The starting design is a nanobody modelled against an acylphosphatase from a Candidatus Woesearchaeota archaeon, lying across the target's strands and a neighbouring loop. All structures and binding effects here come from computation, not experiment.

Target: MHGLWSKAQCKDADMIALSIIIKGRVQGVHYRRFAKQLADRLGLKGWIRNLENGDVEVLVQGARYKLEIFSEGLRKGPPNSRIDSIEIKKVKEDDFSGFSIIEQT

Starting nanobody: QVQLVESGGGLVRTGGSLRLSCAASGSISSSLFTKWYRQAPGLQREWIATIYIKGYTRYASSVEGRFTGSRENEETVYLYLNNLEPEDTAVYYCEVIDVDRARAYWGQGTQVTVSS

Structure prediction before any mutation:
């Protein structure tokens, strides 16, 4: 039953995590809410936040194909956003229970 | 209320080593994601290291191989600064993201000064 064993192992091996920096007009345009709604719909885990320099930072993990869909959504963004660049780096998974918008105190 | 305290900075000669610590206390969860930054006078704050909840680490290229981060426990992380150079002189800050509470906090900073 090689196929069943292989599918289970491939499924686990397809889980990845990404660190993403998005530059542009991405704050004050509901970008984080847009991203959270998409992440929740895809079952992705991690977090998103505004940076002081005007950028948005995301740490996100899940199945590779879902992350590809998520990344395309980030490139389109919500109405009134403008995405100038997206920097993506592959990173290791961490212990997250859901996808959160992080607020600075 | 949350308190976040960096410590371990000081004056050290070129080639020396220091251990910085970042300790969180108060109304925090056990899921703390920690980042280290530094800021030299007149420059923008520079990311230098990330220490994940599970203890995995990432580094900026400028410090990789010389700096090592580690998680002591759920509330405390260390950053070991080795082979220090004058260009490493800066105020070092930790930022803690409490993922479960969806809040981020900054420490006050600790000064590192590297003399020739």

Residues are numbered sequentially along each chain, not by an antibody scheme. The binder's Phe33 in CDR1 and Ile97 and Val99 in CDR3 gather around the target's Trp47. Binder Lys35 and Glu95 form salt bridges with target Glu57 and Arg49, respectively. CDR2 rests on the target loop around Asp94, while the end of CDR3 pairs backbone to backbone with the target's C-terminal residues.

## Step 1: CDR2 and CDR3

What happens on changing the binder's Tyr52 to Arg, Glu95 to Asp and Val99 to Phe?

Predicted binding diminishes sharply, and the nanobody cannot be placed reliably. Originally, Tyr52 touches target Asp94, Glu95 pairs with Arg49, and Val99 sits against Trp47 and Phe96. Asp may fall short of Arg49 and Phe may crowd the aromatic rings, but their effects cannot be separated.

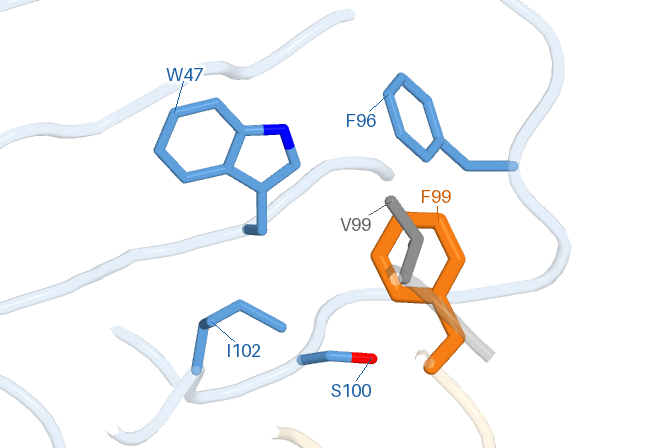
Val99 to Phe, with the old side chain gray, the new one orange, and target Trp47, Phe96 and Ile102 blue. Throughout, dashed lines are the polar contacts of just the one model drawn; the text follows the consensus of the predictions, so the two can differ.

## Step 2: Position 104

How does Ala104 to Leu, late in CDR3, fare?

It is predicted to diminish binding greatly. Ala104 hydrogen-bonds through its backbone to target Glu103 and Thr105 and nestles against Gln104. With Leu, no dependable complex emerges, suggesting that these closely paired chains leave little room for a larger side chain.

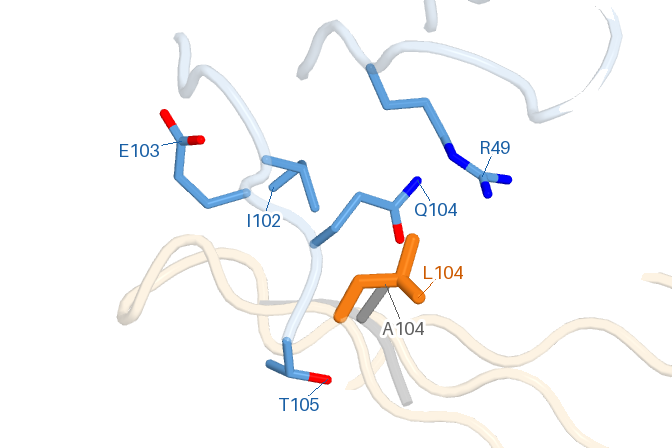
Ala104 to Leu beside target Arg49, Glu103, Gln104 and Thr105.

## Step 3: Position 102

What does Ala102 to Phe do, in the same loop?

Modelled binding is diminished. The backbone hydrogen bond to target Glu103 survives, the ring meets target Ser100, and binder Glu95 gains a hydrogen bond to target Gln104. These added contacts do not explain the decline.

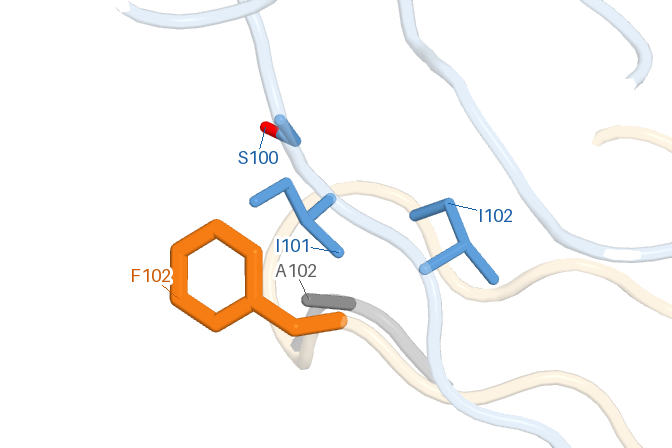
Ala102 to Phe near target Ser100, Ile101 and Ile102.

## Step 4: Positions 54, 99 and 104

What follows from Lys54 to Asn, Val99 to Met and Ala104 to His?

The combination is predicted to diminish binding severely, leaving the binder's position uncertain. Lys54 in CDR2 lies against target Asp94 and Asp95, so Asn removes a positive charge from an acidic neighbourhood. Met lengthens the side chain facing target Trp47, and His adds bulk at the backbone pairing. Any of these could contribute.

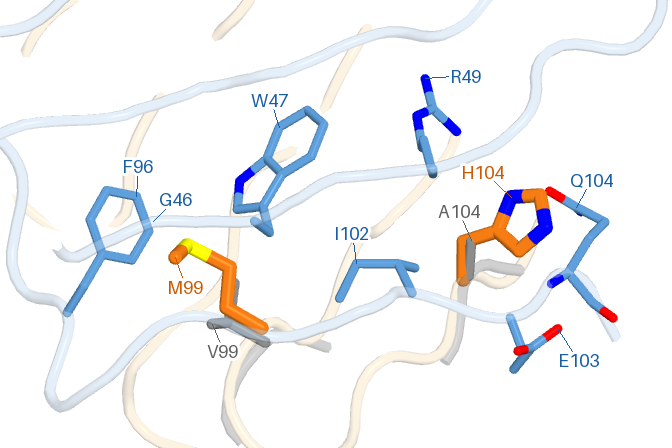
Ala104 to His and Val99 to Met, laid onto the earlier pose, with target Trp47, Phe96, Glu103 and Gln104.

## Step 5: CDR1 and CDR2

How do Lys35 to Arg, Tyr52 to Leu and Ile53 to Glu act together?

They greatly diminish computed binding, and no clear arrangement is found. Lys35 pairs with target Glu57 but also lies near Arg49, where a larger cation may fit poorly. Tyr52 and Ile53 both touch target Asp94, and Ile53 also meets Phe96. Glu53 may therefore trade a nonpolar contact for repulsion between acids.

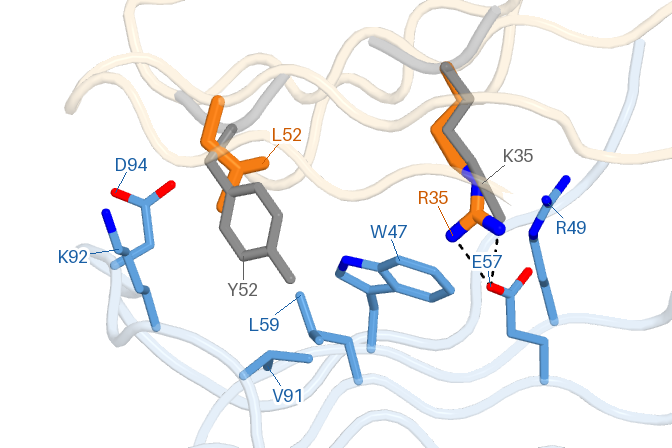
Tyr52 to Leu and Lys35 to Arg, with target Arg49, Glu57, Leu59 and Asp94.

## Step 6: Position 33

What is the effect of Phe33 to Asp in CDR1?

This change alone is predicted to diminish binding steeply. Phe33 covers target Trp47 and Leu59, whereas the Asp variant has no trustworthy placement. A carboxylate probably gives up water on this nonpolar patch and gets little in return.

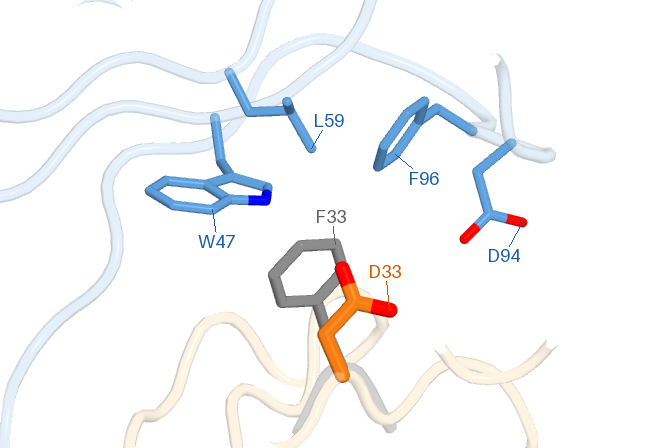
Phe33 to Asp among target Trp47, Leu59, Asp94 and Phe96.

## Step 7: Positions 33, 99 and 102

What about Phe33 to Arg, Val99 to Ile and Ala102 to Gly?

Expected binding is much diminished, and the complex is ill defined. Arg brings a charge to the patch around target Trp47, while Ile enlarges another residue touching it. Gly could still bond to the backbone of target Glu103 but may loosen CDR3. No single cause is isolated.

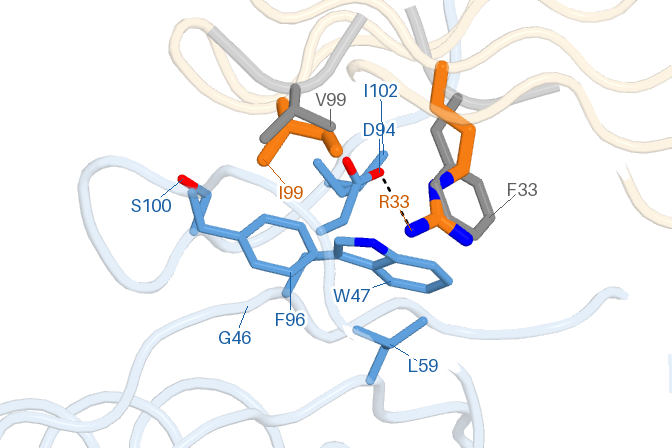
Val99 to Ile and Phe33 to Arg around target Trp47, Leu59 and Phe96.

## Step 8: All three CDRs

Where do Phe33 to Tyr, Lys54 to Tyr and Ile97 to Ala lead?

Predicted binding falls a long way, with no convincing fit. Ile97 spans target Trp47, Arg49 and Ile102, so Ala may leave a hollow. The tyrosines add a hydroxyl near target Trp47 and remove the positive charge beside Asp94 and Asp95, which could also matter.

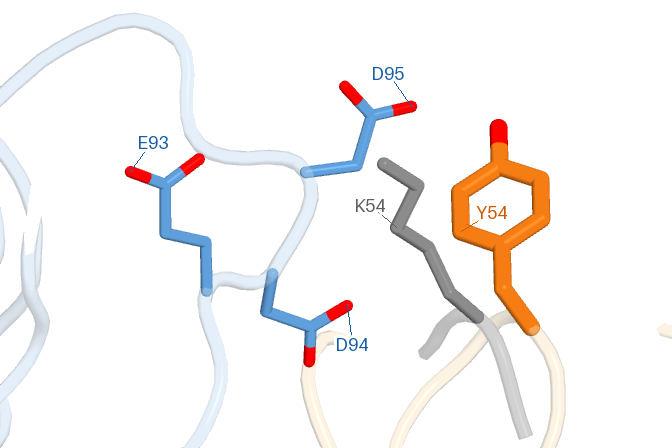
Lys54 to Tyr, laid onto the earlier pose, beside target Glu93, Asp94 and Asp95.

## Step 9: Position 58

What comes of Arg58 to Phe in CDR2?

Predicted binding is essentially unchanged. Arg58 touches target Val91 but sits near the like-charged Lys89, while Phe makes no lasting contact. Lost contact and relieved repulsion may cancel, or the position may matter little. The starting nanobody is still the best design so far.

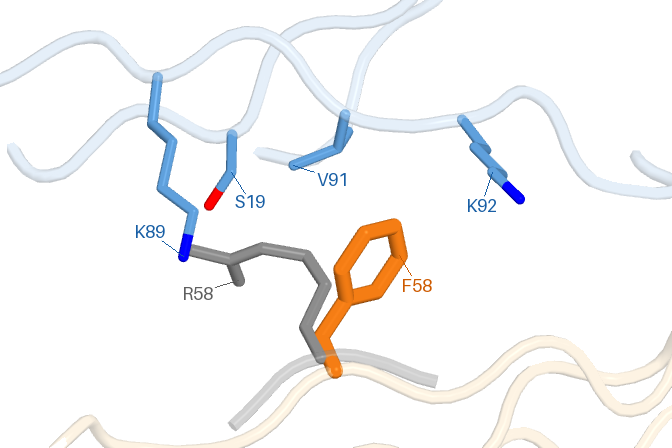
Arg58 to Phe near target Lys89, Val91 and Lys92.

## Step 10: A charge at 102

How does the design respond to Ala102 to Lys?

The change is predicted to boost binding and is carried forward. Lys keeps the backbone hydrogen bond to target Glu103 and reaches Ser100. Phe does that too, so the contact alone is no explanation. A flexible, charged side chain may suit this polar spot better than a ring.

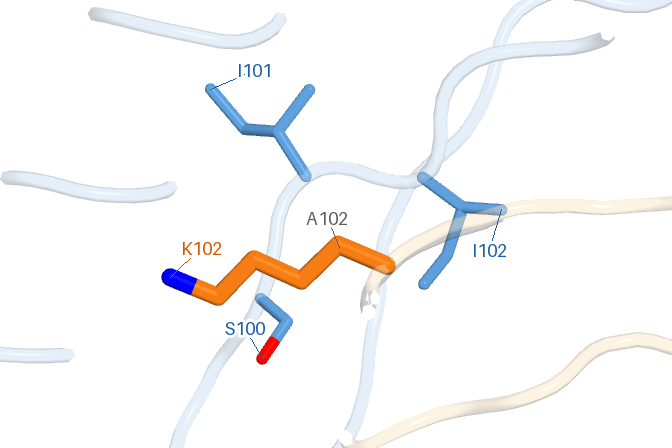
Ala102 to Lys alongside target Ser100, Ile101 and Ile102.

## Step 11: CDR1 and CDR3

With Lys102 in place, what do Phe33 to Val, Ile97 to Thr and Ala104 to Lys do?

They strongly diminish modelled binding, and the binder's orientation becomes unclear. Val and Thr shrink side chains that cover target Trp47, with Thr also adding polarity. Lys puts a long side chain where Ala fits against target Gln104. Each is a plausible cost.

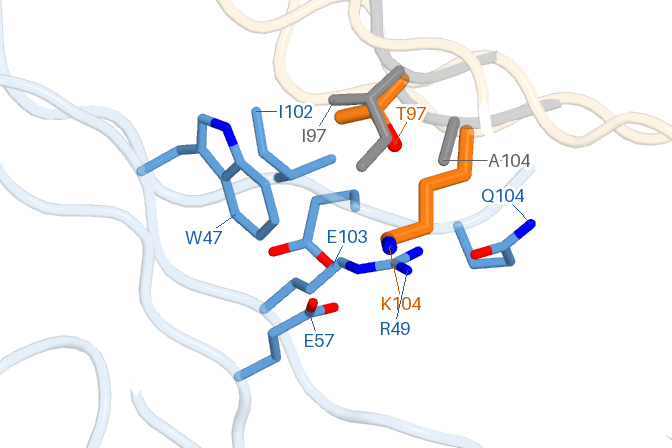
Ala104 to Lys and Ile97 to Thr, laid onto the earlier pose, with target Trp47, Arg49, Ile102 and Gln104.

## Step 12: Positions 33, 100 and 103

What results from Phe33 to Ile, Asp100 to Gly and Arg103 to Lys?

Together they boost predicted binding, and all three join Lys102 in the best design so far. Ile33 stays on target Trp47 and meets Phe96 in place of Leu59, keeping the patch nonpolar. Asp100 only grazes target Ser97, and Gly has no consistent partner. Arg103 touches target Glu103 and Thr105, while Lys keeps only Thr105.

Elsewhere, binder Ala104 gains a backbone hydrogen bond to target Gln104, and binder Tyr52 leaves target Asp94. The gain may reflect a better-seated CDR1 or CDR3, but no one change can take the credit.

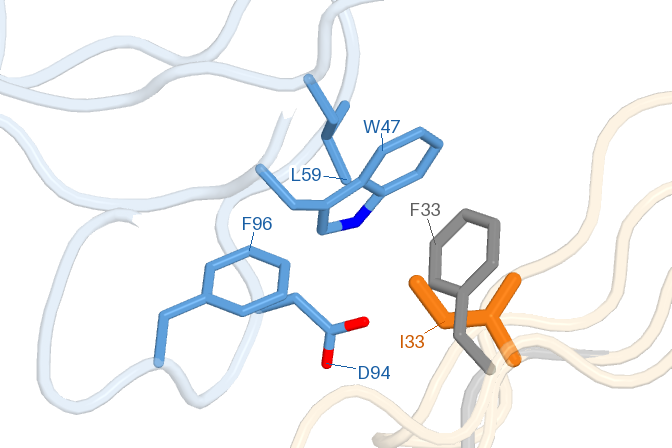
Phe33 to Ile with target Trp47, Leu59, Asp94 and Phe96.

## Step 13: Position 95

How does Glu95 to Tyr, at the base of CDR3, turn out?

It is predicted to diminish binding. Tyr lies against target Arg49 and hydrogen-bonds to it and to Gln104, and the binder's framework Tyr37 also gains a hydrogen bond to Arg49. However, the salt bridge to Arg49 disappears, and binder Ala104 no longer rests snugly on Gln104. The neutral bonds apparently do not make up for these losses.

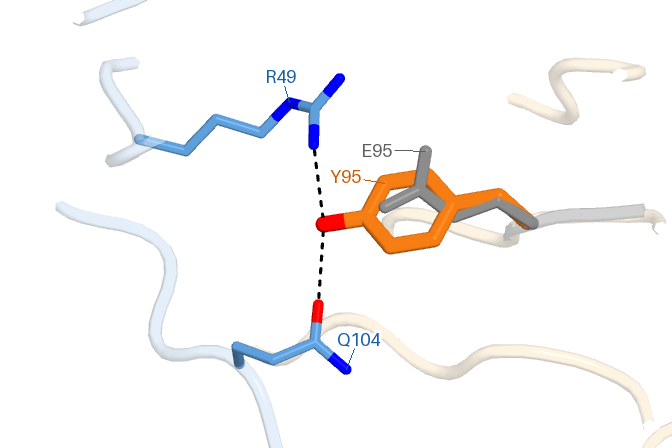
Glu95 to Tyr next to target Arg49 and Gln104.

## Step 14: Positions 56, 97 and 99

What happens with Tyr56 to Ser, Ile97 to Asp and Val99 to Tyr?

Computed binding diminishes drastically, and no reliable interface is left to inspect. Ser removes the CDR2 ring that leans on target Lys92. Asp97 might pair with target Arg49, but it also brings charge to nonpolar Trp47 and Ile102. Tyr99 may be too large beside target Phe96.

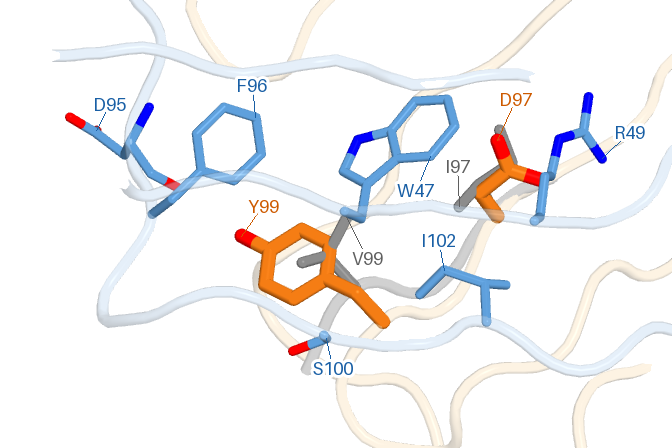
Val99 to Tyr and Ile97 to Asp, laid onto the earlier pose, with target Trp47, Arg49, Phe96 and Ile102.

## Step 15: Along CDR3

How do Ile97 to Asn, Val99 to Thr and Lys103 to Tyr fare?

Binding is predicted to diminish greatly, with the placement left in doubt. Asn and Thr roughly preserve size but put polar groups against target Trp47, suggesting that this surface needs nonpolar partners. Tyr also replaces the Lys touching target Thr105 and may share the blame.

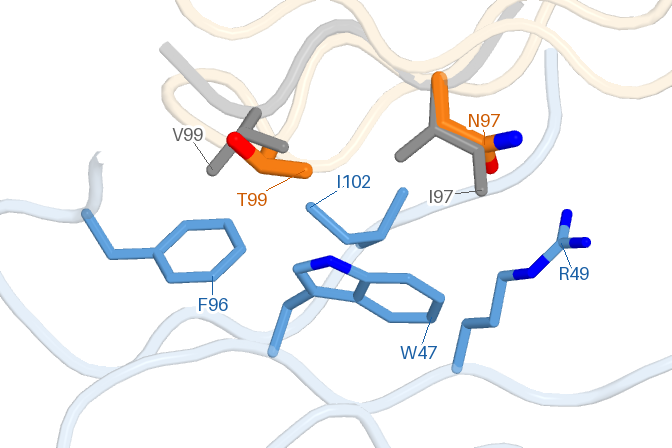
Ile97 to Asn and Val99 to Thr, laid onto the earlier pose, with target Trp47, Arg49, Phe96 and Ile102.

## Step 16: A ring at 102

What does Lys102 to Trp do?

It sharply diminishes predicted binding. Yet Trp keeps the backbone bond to target Glu103 and the contact with Ser100, even adding a hydrogen bond to that serine. The contacts do not account for the loss, although the Phe result also suggests that aromatic bulk is unwelcome here.

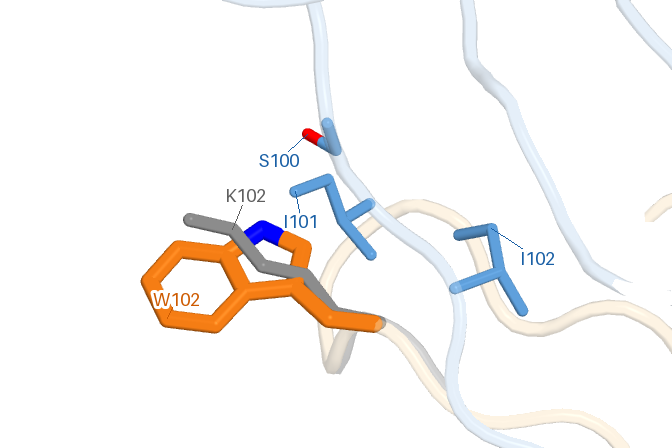
Lys102 to Trp beside target Ser100, Ile101 and Ile102.

## What the target favors

The best design overall comes from step 12 and carries Phe33 to Ile, Asp100 to Gly, Ala102 to Lys and Arg103 to Lys. Its interface is confidently modelled, and its predicted binding is far better than at the start.

Final nanobody: QVQLVESGGGLVRTGGSLRLSCAASGSISSSLITKWYRQAPGLQREWIATIYIKGYTRYASSVEGRFTGSRENEETVYLYLNNLEPEDTAVYYCEVIDVGRKKAYWGQGTQVTVSS

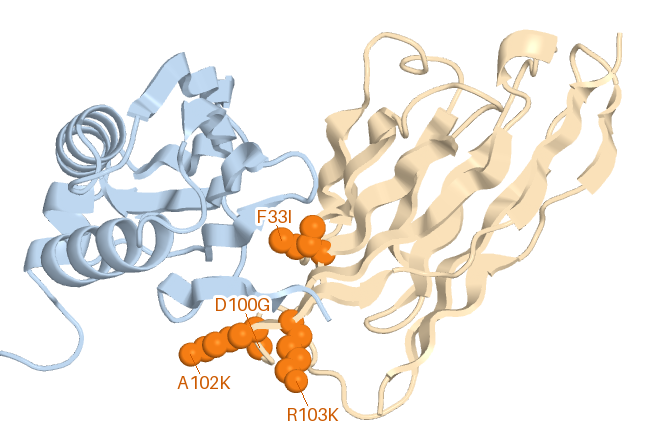
The final complex, with the target pale blue, the binder pale orange and the changed side chains as orange spheres.

The predictions favor nonpolar binder residues at 33, 97 and 99, here Ile, Ile and Val, over target Trp47, Phe96 and Ile102. Charged or polar replacements are best avoided, though only Asp33 is tested alone. Around this patch, they favor binder Glu95 opposite target Arg49. The best design also pairs binder Lys35 with target Glu57 and binder Lys54 with target Asp95, while the CDR2 backbone holds target Asp94.

Along the target's C-terminal stretch, the predictions favor backbone pairing with CDR3, a small Ala at binder position 104, and Lys rather than an aromatic ring at 102. Binder position 58 accepts either Arg or Phe. Extra contacts alone are a poor guide, since rings at 95 and 102 add them yet diminish predicted binding.